Our target is a putative transcriptional regulatory protein from Actinomycetes: MATQIAKALLDAPDFIRLGLMLALERRPTEPRARTMFLQVRAQAFGQLVENFREFTPGLTDAHAHQVATYAMAGADGLFIAKEVGGDAVDLVALFELHARAIYDMARRFVEERKKR

We start from this minibinder: DNYEFFLLFLAVIYFFGFLEVLREEIKNKEELSKDELKRLKDEAHKLREKFKGLFKEFSKKNGKKPSSKSFKWLKKNFDKYSDDFFKDLYDILD

Co-folded model of the target and the binder:
Amino acid sequence: MATQIAKALLDAPDFIRLGLMLALERRPTEPRARTMFLQVRAQAFGQLVENFREFTPGLTDAHAHQVATYAMAGADGLFIAKEVGGDAVDLVALFELHARAIYDMARRFVEERKKR
Amino acid sequence: DNYEFFLLFLAVIYFFGFLEVLREEIKNKEELSKDELKRLKDEAHKLREKFKGLFKEFSKKNGKKPSSKSFKWLKKNFDKYSDDFFKDLYDILD
């Protein structure tokens, strides 16, 4: 499943590149497409925070926000890494690692609170 | 396992963003050539069909377990955004 999801994204490289360009390229007059892209990400981000709360009982709002922020940043960064590194970057393997790291980080936050 | 749902969720977020960007670009024709818009449309269609398959596979593996609220939101919005996008696209490209 995770491999299939990553491969599906690799089948549409132009749309990922477009999104990254709109996020990063600043222009004297910002295109409306950039504004819409950022609004969609903000709405989805809120739901992602709720998802981490749902999947990790005991996770605080502050930690869920941090986990969601790191998760989004990591996914963005992996796409940039693939664009820069080409064939040297195994995006499928790195998304699997990213997903595992995010889940482990959320669980560790909860465990650390209990020890206190 | 929550890793697969998390990956699916992130992937669909990028897809949502892409659809909103492409909808605006097609409507206004500001950033992309006509050939580039056609290629992006074809990519969006292929990706939509792949995600439909992934949602079905995920539902089989997980049923209505702990991810049901988040899964419902994601599936409903995926269906809505993709349906609205392709309806608008066909109206514009005629």

All the structures and binding outcomes that follow come from computational prediction, and none has been measured.

Our first trial is E43->Y, in the binder's second helix. With this mutation, the binder is predicted to bind much as before. The glutamate has no consistent partner here, while the tyrosine rests against target A12. An extra contact need not bring a benefit, and we keep the starting design.

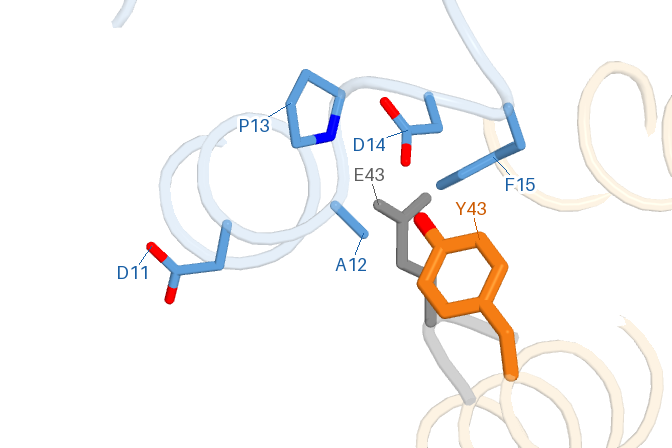
E43->Y beside target D11 to F15, with the old side chain in gray, the new one in orange and target residues in blue. Throughout, dashed lines are the polar contacts of just the one model drawn; a bond that most other predictions lack is treated as absent in the text.

In trial 2, the E57->R variant performs on par with the running best in the predictions. Both side chains reach from the second helix to target M1, and arginine adds a hydrogen bond to target Q4. Elsewhere, binder E24 leaves target A33. We keep E57.

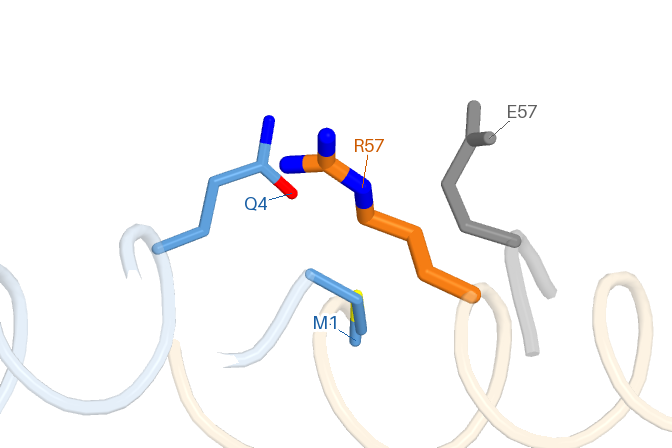
E57->R with target M1 and Q4.

Trial 3, F16->M in the binder's first helix, is expected to raise affinity. Phenylalanine lies against target V40, which methionine only grazes. Meanwhile, binder Y14 gains contact with target A75 and a hydrogen bond to the backbone of target M72, though some hydrophobic contacts disappear elsewhere. Perhaps the flexible methionine lets the helix settle differently. This becomes the running best.

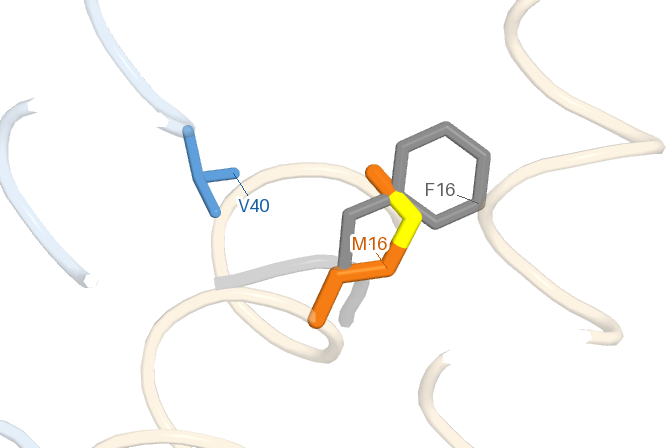
F16->M next to target V40.

Trial 4 introduces F9->L, F18->K and F58->Y, and predicted affinity falls. Binder F18 fills a largely hydrophobic patch of target F15, I16, G19, L20 and F37, of which lysine retains only F15. Binder position 9 trades target Q47 for A44, position 58 stays on target M1, and the whole binder shifts. We cannot separate these effects, and we keep none of the mutations.

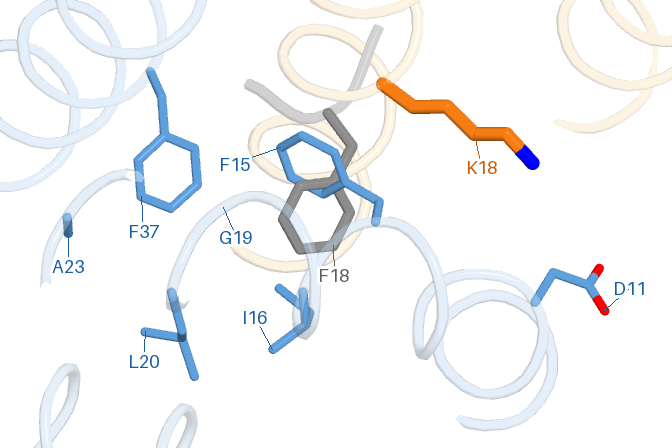
F18->K among target F15, I16, G19, L20 and F37.

In trial 5, with F6->L, F18->Q and E43->Q, the binder's modelled hold is stronger. Binder L6 keeps target F52, A99, I102 and Y103 while giving up L48, A71 and H98. Binder Q18 loses much of the ring's reach but hydrogen-bonds to the backbone of target G19. At binder position 43, glutamine gives up backbone hydrogen bonds but removes a negative charge near target D14, plausibly easing repulsion. Any of these could contribute, and all three go forward.

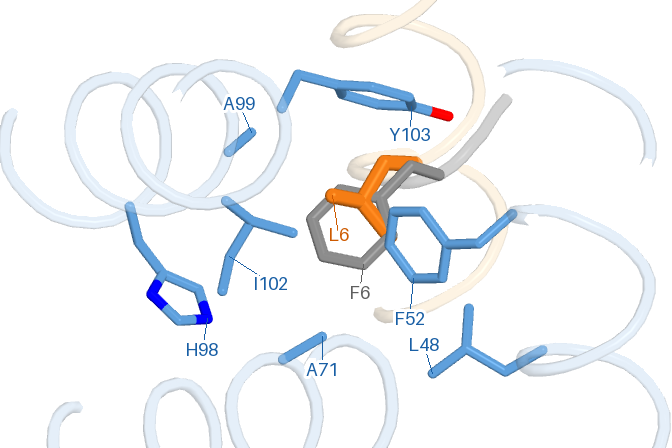
F6->L among target L48, F52, A71, H98, A99, I102 and Y103.

Trial 6 pairs E25->D with L54->F, and the expected effect on affinity is essentially none. Either acid at binder position 25 merely skims the target. Binder F54 keeps target Q4 and I5 and adds A8, but binder L8 loses target I5. The running best stands.

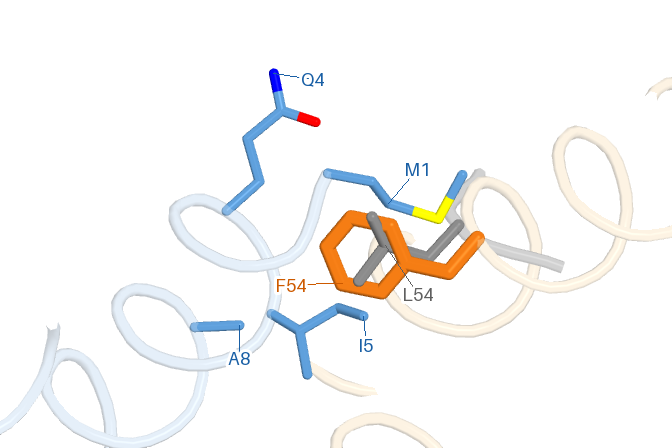
L54->F with target M1, Q4, I5 and A8.

With Q18->Y and E57->K, in trial 7, the binder is predicted to bind less avidly. Tyrosine stays on target F15 but loses the hydrogen bond to target G19. Lysine bonds to target Q4, as arginine did harmlessly, so suspicion leans toward the tyrosine, without proof. We drop both.

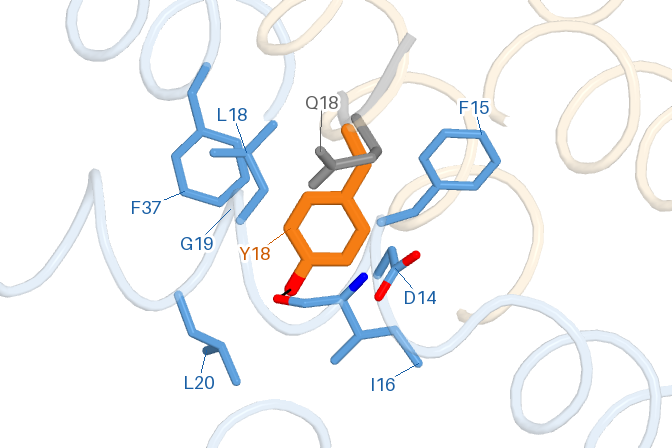
Q18->Y near target F15, I16, G19 and F37.

In trial 8, the variant with L10->M and E25->G performs far worse than the running best in the predictions. Binder L10 only brushes the target, whereas methionine presses on target M72 and A75, and binder Y14 loses A75. Glycine removes the light contacts at binder position 25 and may also destabilize the first helix. Neither is kept.

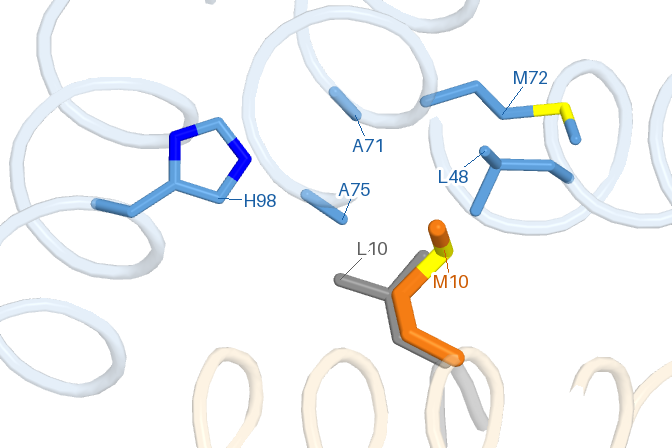
L10->M facing target L48, A71, M72, A75 and H98.

Trial 9, F5->Y in the first helix, is expected to leave affinity intact. Either ring lies against target F55, and the hydroxyl finds no partner. Binder S70 loses hydrogen bonds to target Q47 and E54 at no evident cost. We stay with F5.

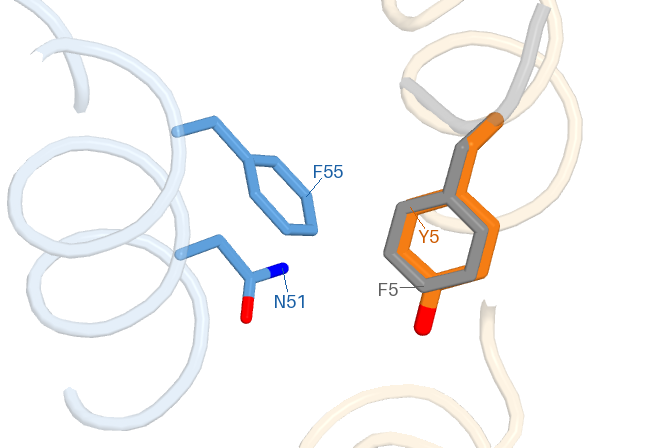
F5->Y beside target N51 and F55.

With F9->W and M16->W introduced in trial 10, computed affinity falls. Binder W9 keeps target A44 and L48 but loses Q47, while binder W16 stays on target V40. In the binder's third helix, W73 and Y81 lose target A44 and V40, respectively, suggesting that the bulky rings crowd their neighbors. We discard the pair.

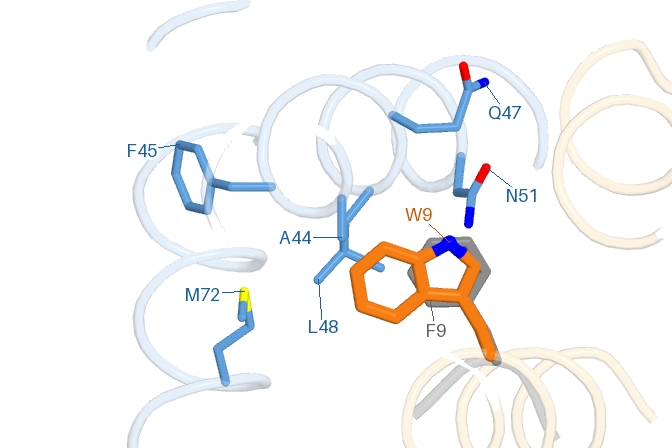
F9->W near target A44, Q47, L48 and M72.

In trial 11, with E24->F and L47->F, the predicted hold is weaker. Binder F24 still touches target R32, A33 and M36, but cannot form glutamate's salt bridge with R32. In the second helix, binder position 47 loses target F15. Either loss might matter, and both mutations are set aside.

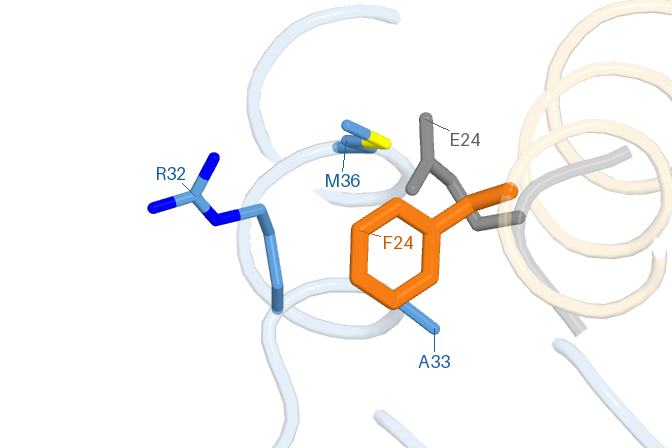
E24->F with target R32, A33 and M36.

Trial 12 is L10->M alone, and its expected effect is detrimental. Methionine again makes firmer contact with target M72 than leucine does, so the longer side chain may simply fit poorly. The drop is smaller than in trial 8, suggesting that the glycine added its own cost there. Leucine stays.

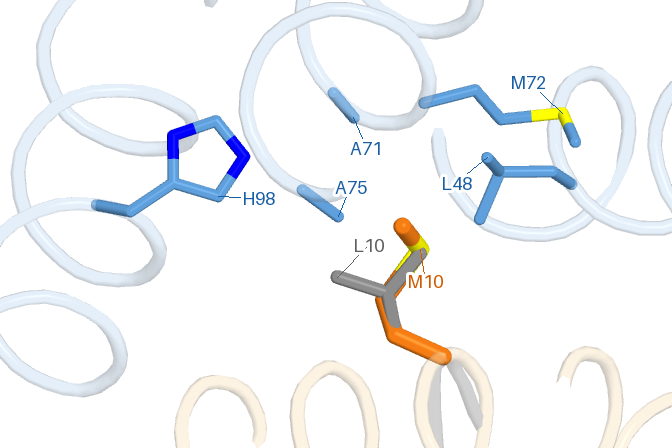
L10->M shown with target L48, A71, M72, A75 and H98.

With G17->L, Q18->R and L22->W, all in the first helix, trial 13 is predicted to bind about as before. Leucine reaches target F37, V40 and R41, where glycine made little contact. Arginine trades the bond to target G19 for contact with target A12, and position 22 stays on target F15. Gains and losses may cancel, and nothing is carried forward.

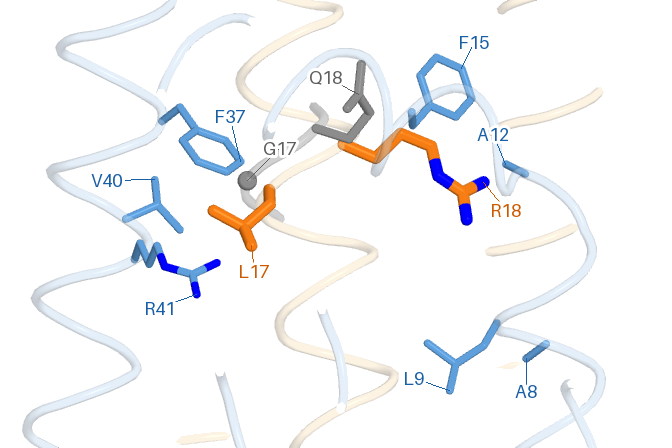
Q18->R and G17->L with target A12, F15, F37, V40 and R41.

In trial 14, the variant with I13->K and K41->R outperforms the running best in the predictions. Binder K13 keeps isoleucine's contact with target A44 and adds M72, which binder L10 now also engages. Lysine's long hydrocarbon stem may suit this spot, yet its charge lies near the target's positive R41. Binder position 41 has no lasting contact before or after, so the contacts don't fully explain the gain. We adopt both.

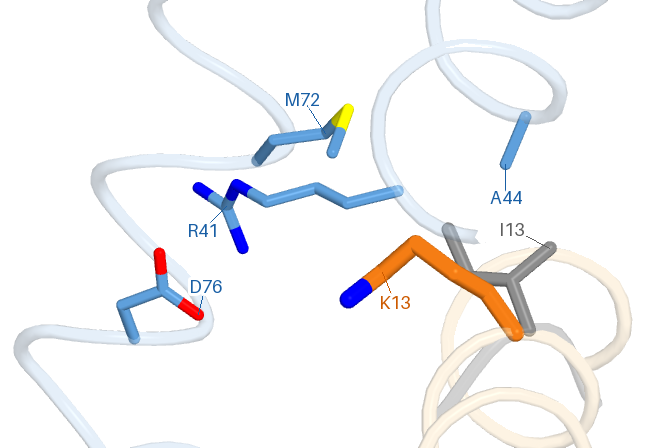
I13->K among target R41, A44, M72 and D76.

Trial 15, F9->Y with L54->F, is expected to lower affinity. Tyrosine hydrogen-bonds to the backbone of target A44 but loses target Q47, and binder Y81 comes away from target V40 and Q43. Binder F54 again broadens its contacts, and since it was tolerated in trial 6, tyrosine is the likelier cause. We keep neither.

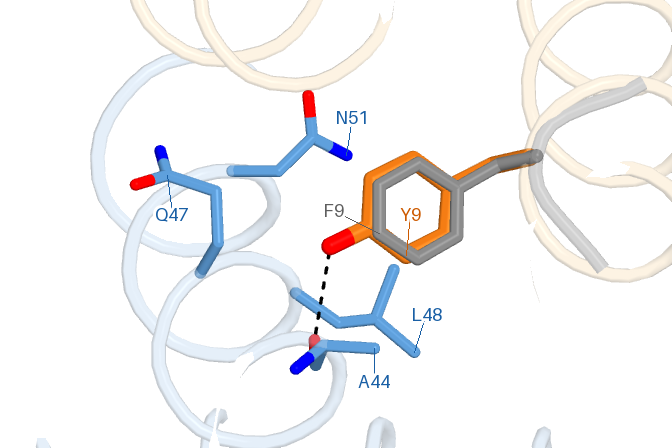
F9->Y with target A44, Q47, L48 and N51.

With F9->V and F51->V introduced in trial 16, predicted affinity falls sharply. Binder F9 had rested on target A44, Q47 and L48, while binder F51 hardly reached target L9. The variant cannot be placed reliably on the target, so we have no new contacts to read. Losing both rings may undermine the interface, the binder's core, or both. The phenylalanines stay.

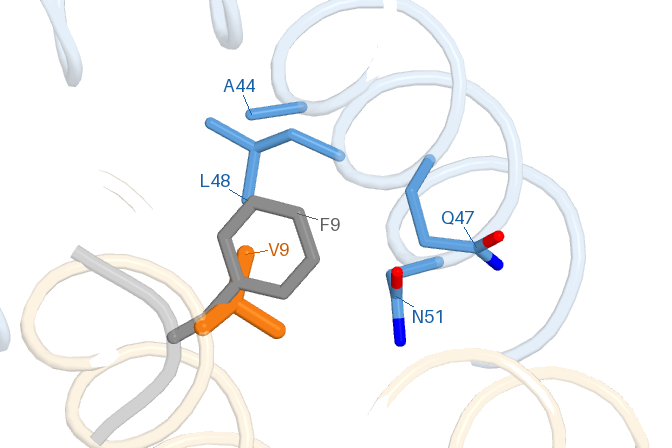
F9->V with target A44, Q47, L48 and N51.

In trial 17, with Y3->E and A44->V, the modelled hold is stronger. Binder E3 stays against target A99 and R100, losing target Y103 and tyrosine's hydrogen bond to R100. A negative charge may suit that arginine, although no salt bridge appears. Binder position 44 eases away from target F15, while binder F5 and L6 gain target N51 and L48, respectively. The pair joins the running best.

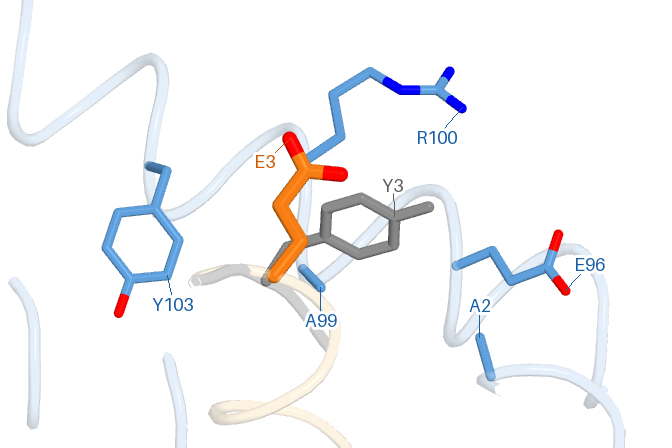
Y3->E near target A2, E96, A99, R100 and Y103.

Trial 18 combines L10->F and S70->A, and the expected effect is strongly detrimental. The ring spreads beyond target M72 to L48, A71 and A75, while binder L6 loses target L48 and binder Y14 loses target A75, which suggests crowding. In the third helix, alanine forfeits serine's hydrogen bonds to target Q47. Neither goes forward.

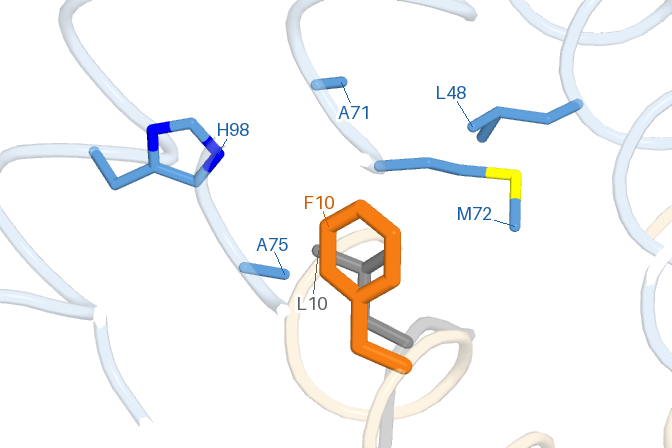
L10->F facing target L48, A71, M72, A75 and H98.

With L8->W, G17->M and L54->V, in trial 19, the binder is predicted to bind far less avidly. Tryptophan stays on target I5, while valine loses leucine's close fit with target Q4 and I5. Methionine reaches target F37, V40 and R41, as leucine did without net harm in trial 13. No single cause stands out, and we drop all three.

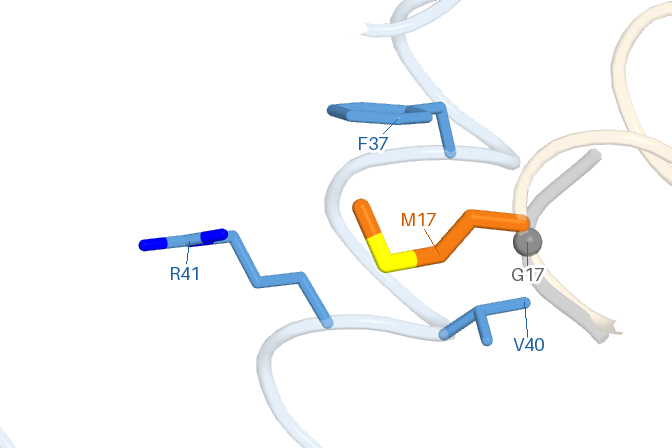
G17->M with target F37, V40 and R41.

The best design overall is the one from trial 17, predicted to bind far better than the start: DNEEFLLLFLAVKYFMGQLEVLREEIKNKEELSKDELKRLRDQVHKLREKFKGLFKEFSKKNGKKPSSKSFKWLKKNFDKYSDDFFKDLYDILD

It carries Y3->E, F6->L, I13->K, F16->M, F18->Q, K41->R, E43->Q and A44->V.

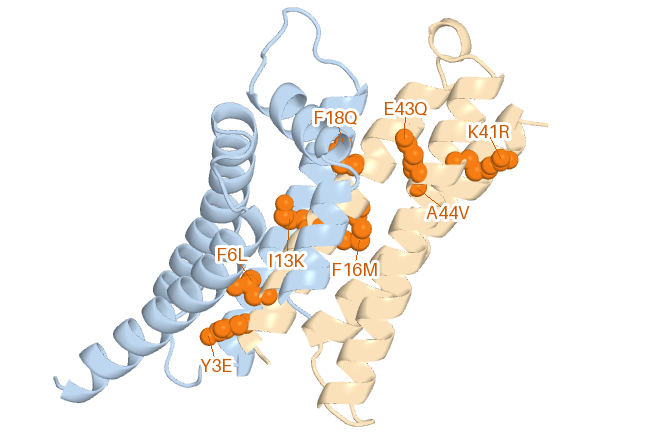
The final complex, with the target in pale blue, the binder in pale orange and the mutated side chains as orange spheres.

So what does this target want? The predictions favor a largely hydrophobic first helix with carefully sized side chains: binder L6 against target L48, F52 and I102, binder L7 against target I5 and F95, binder F9 against target A44, Q47 and L48, and binder L10 against target M72. Polar contacts accompany them, with binder Y14 bonding to target D76, binder Q18 to the target backbone, and binder S70 to target Q47. Salt bridges join binder E24 to target R32 and binder K50 to target D11.

On the binder, the predictions also favor flexible methionine at 16 and, as parts of combined changes, glutamate at 3, lysine at 13 and neutral glutamine at 43. They disfavor methionine at 10, and every variant that replaces F9, enlarges L10 or removes the E24 salt bridge fares worse, though usually alongside other mutations. Above all, they caution against adding bulk just to touch more of the target, because neighboring residues often lose contacts in return.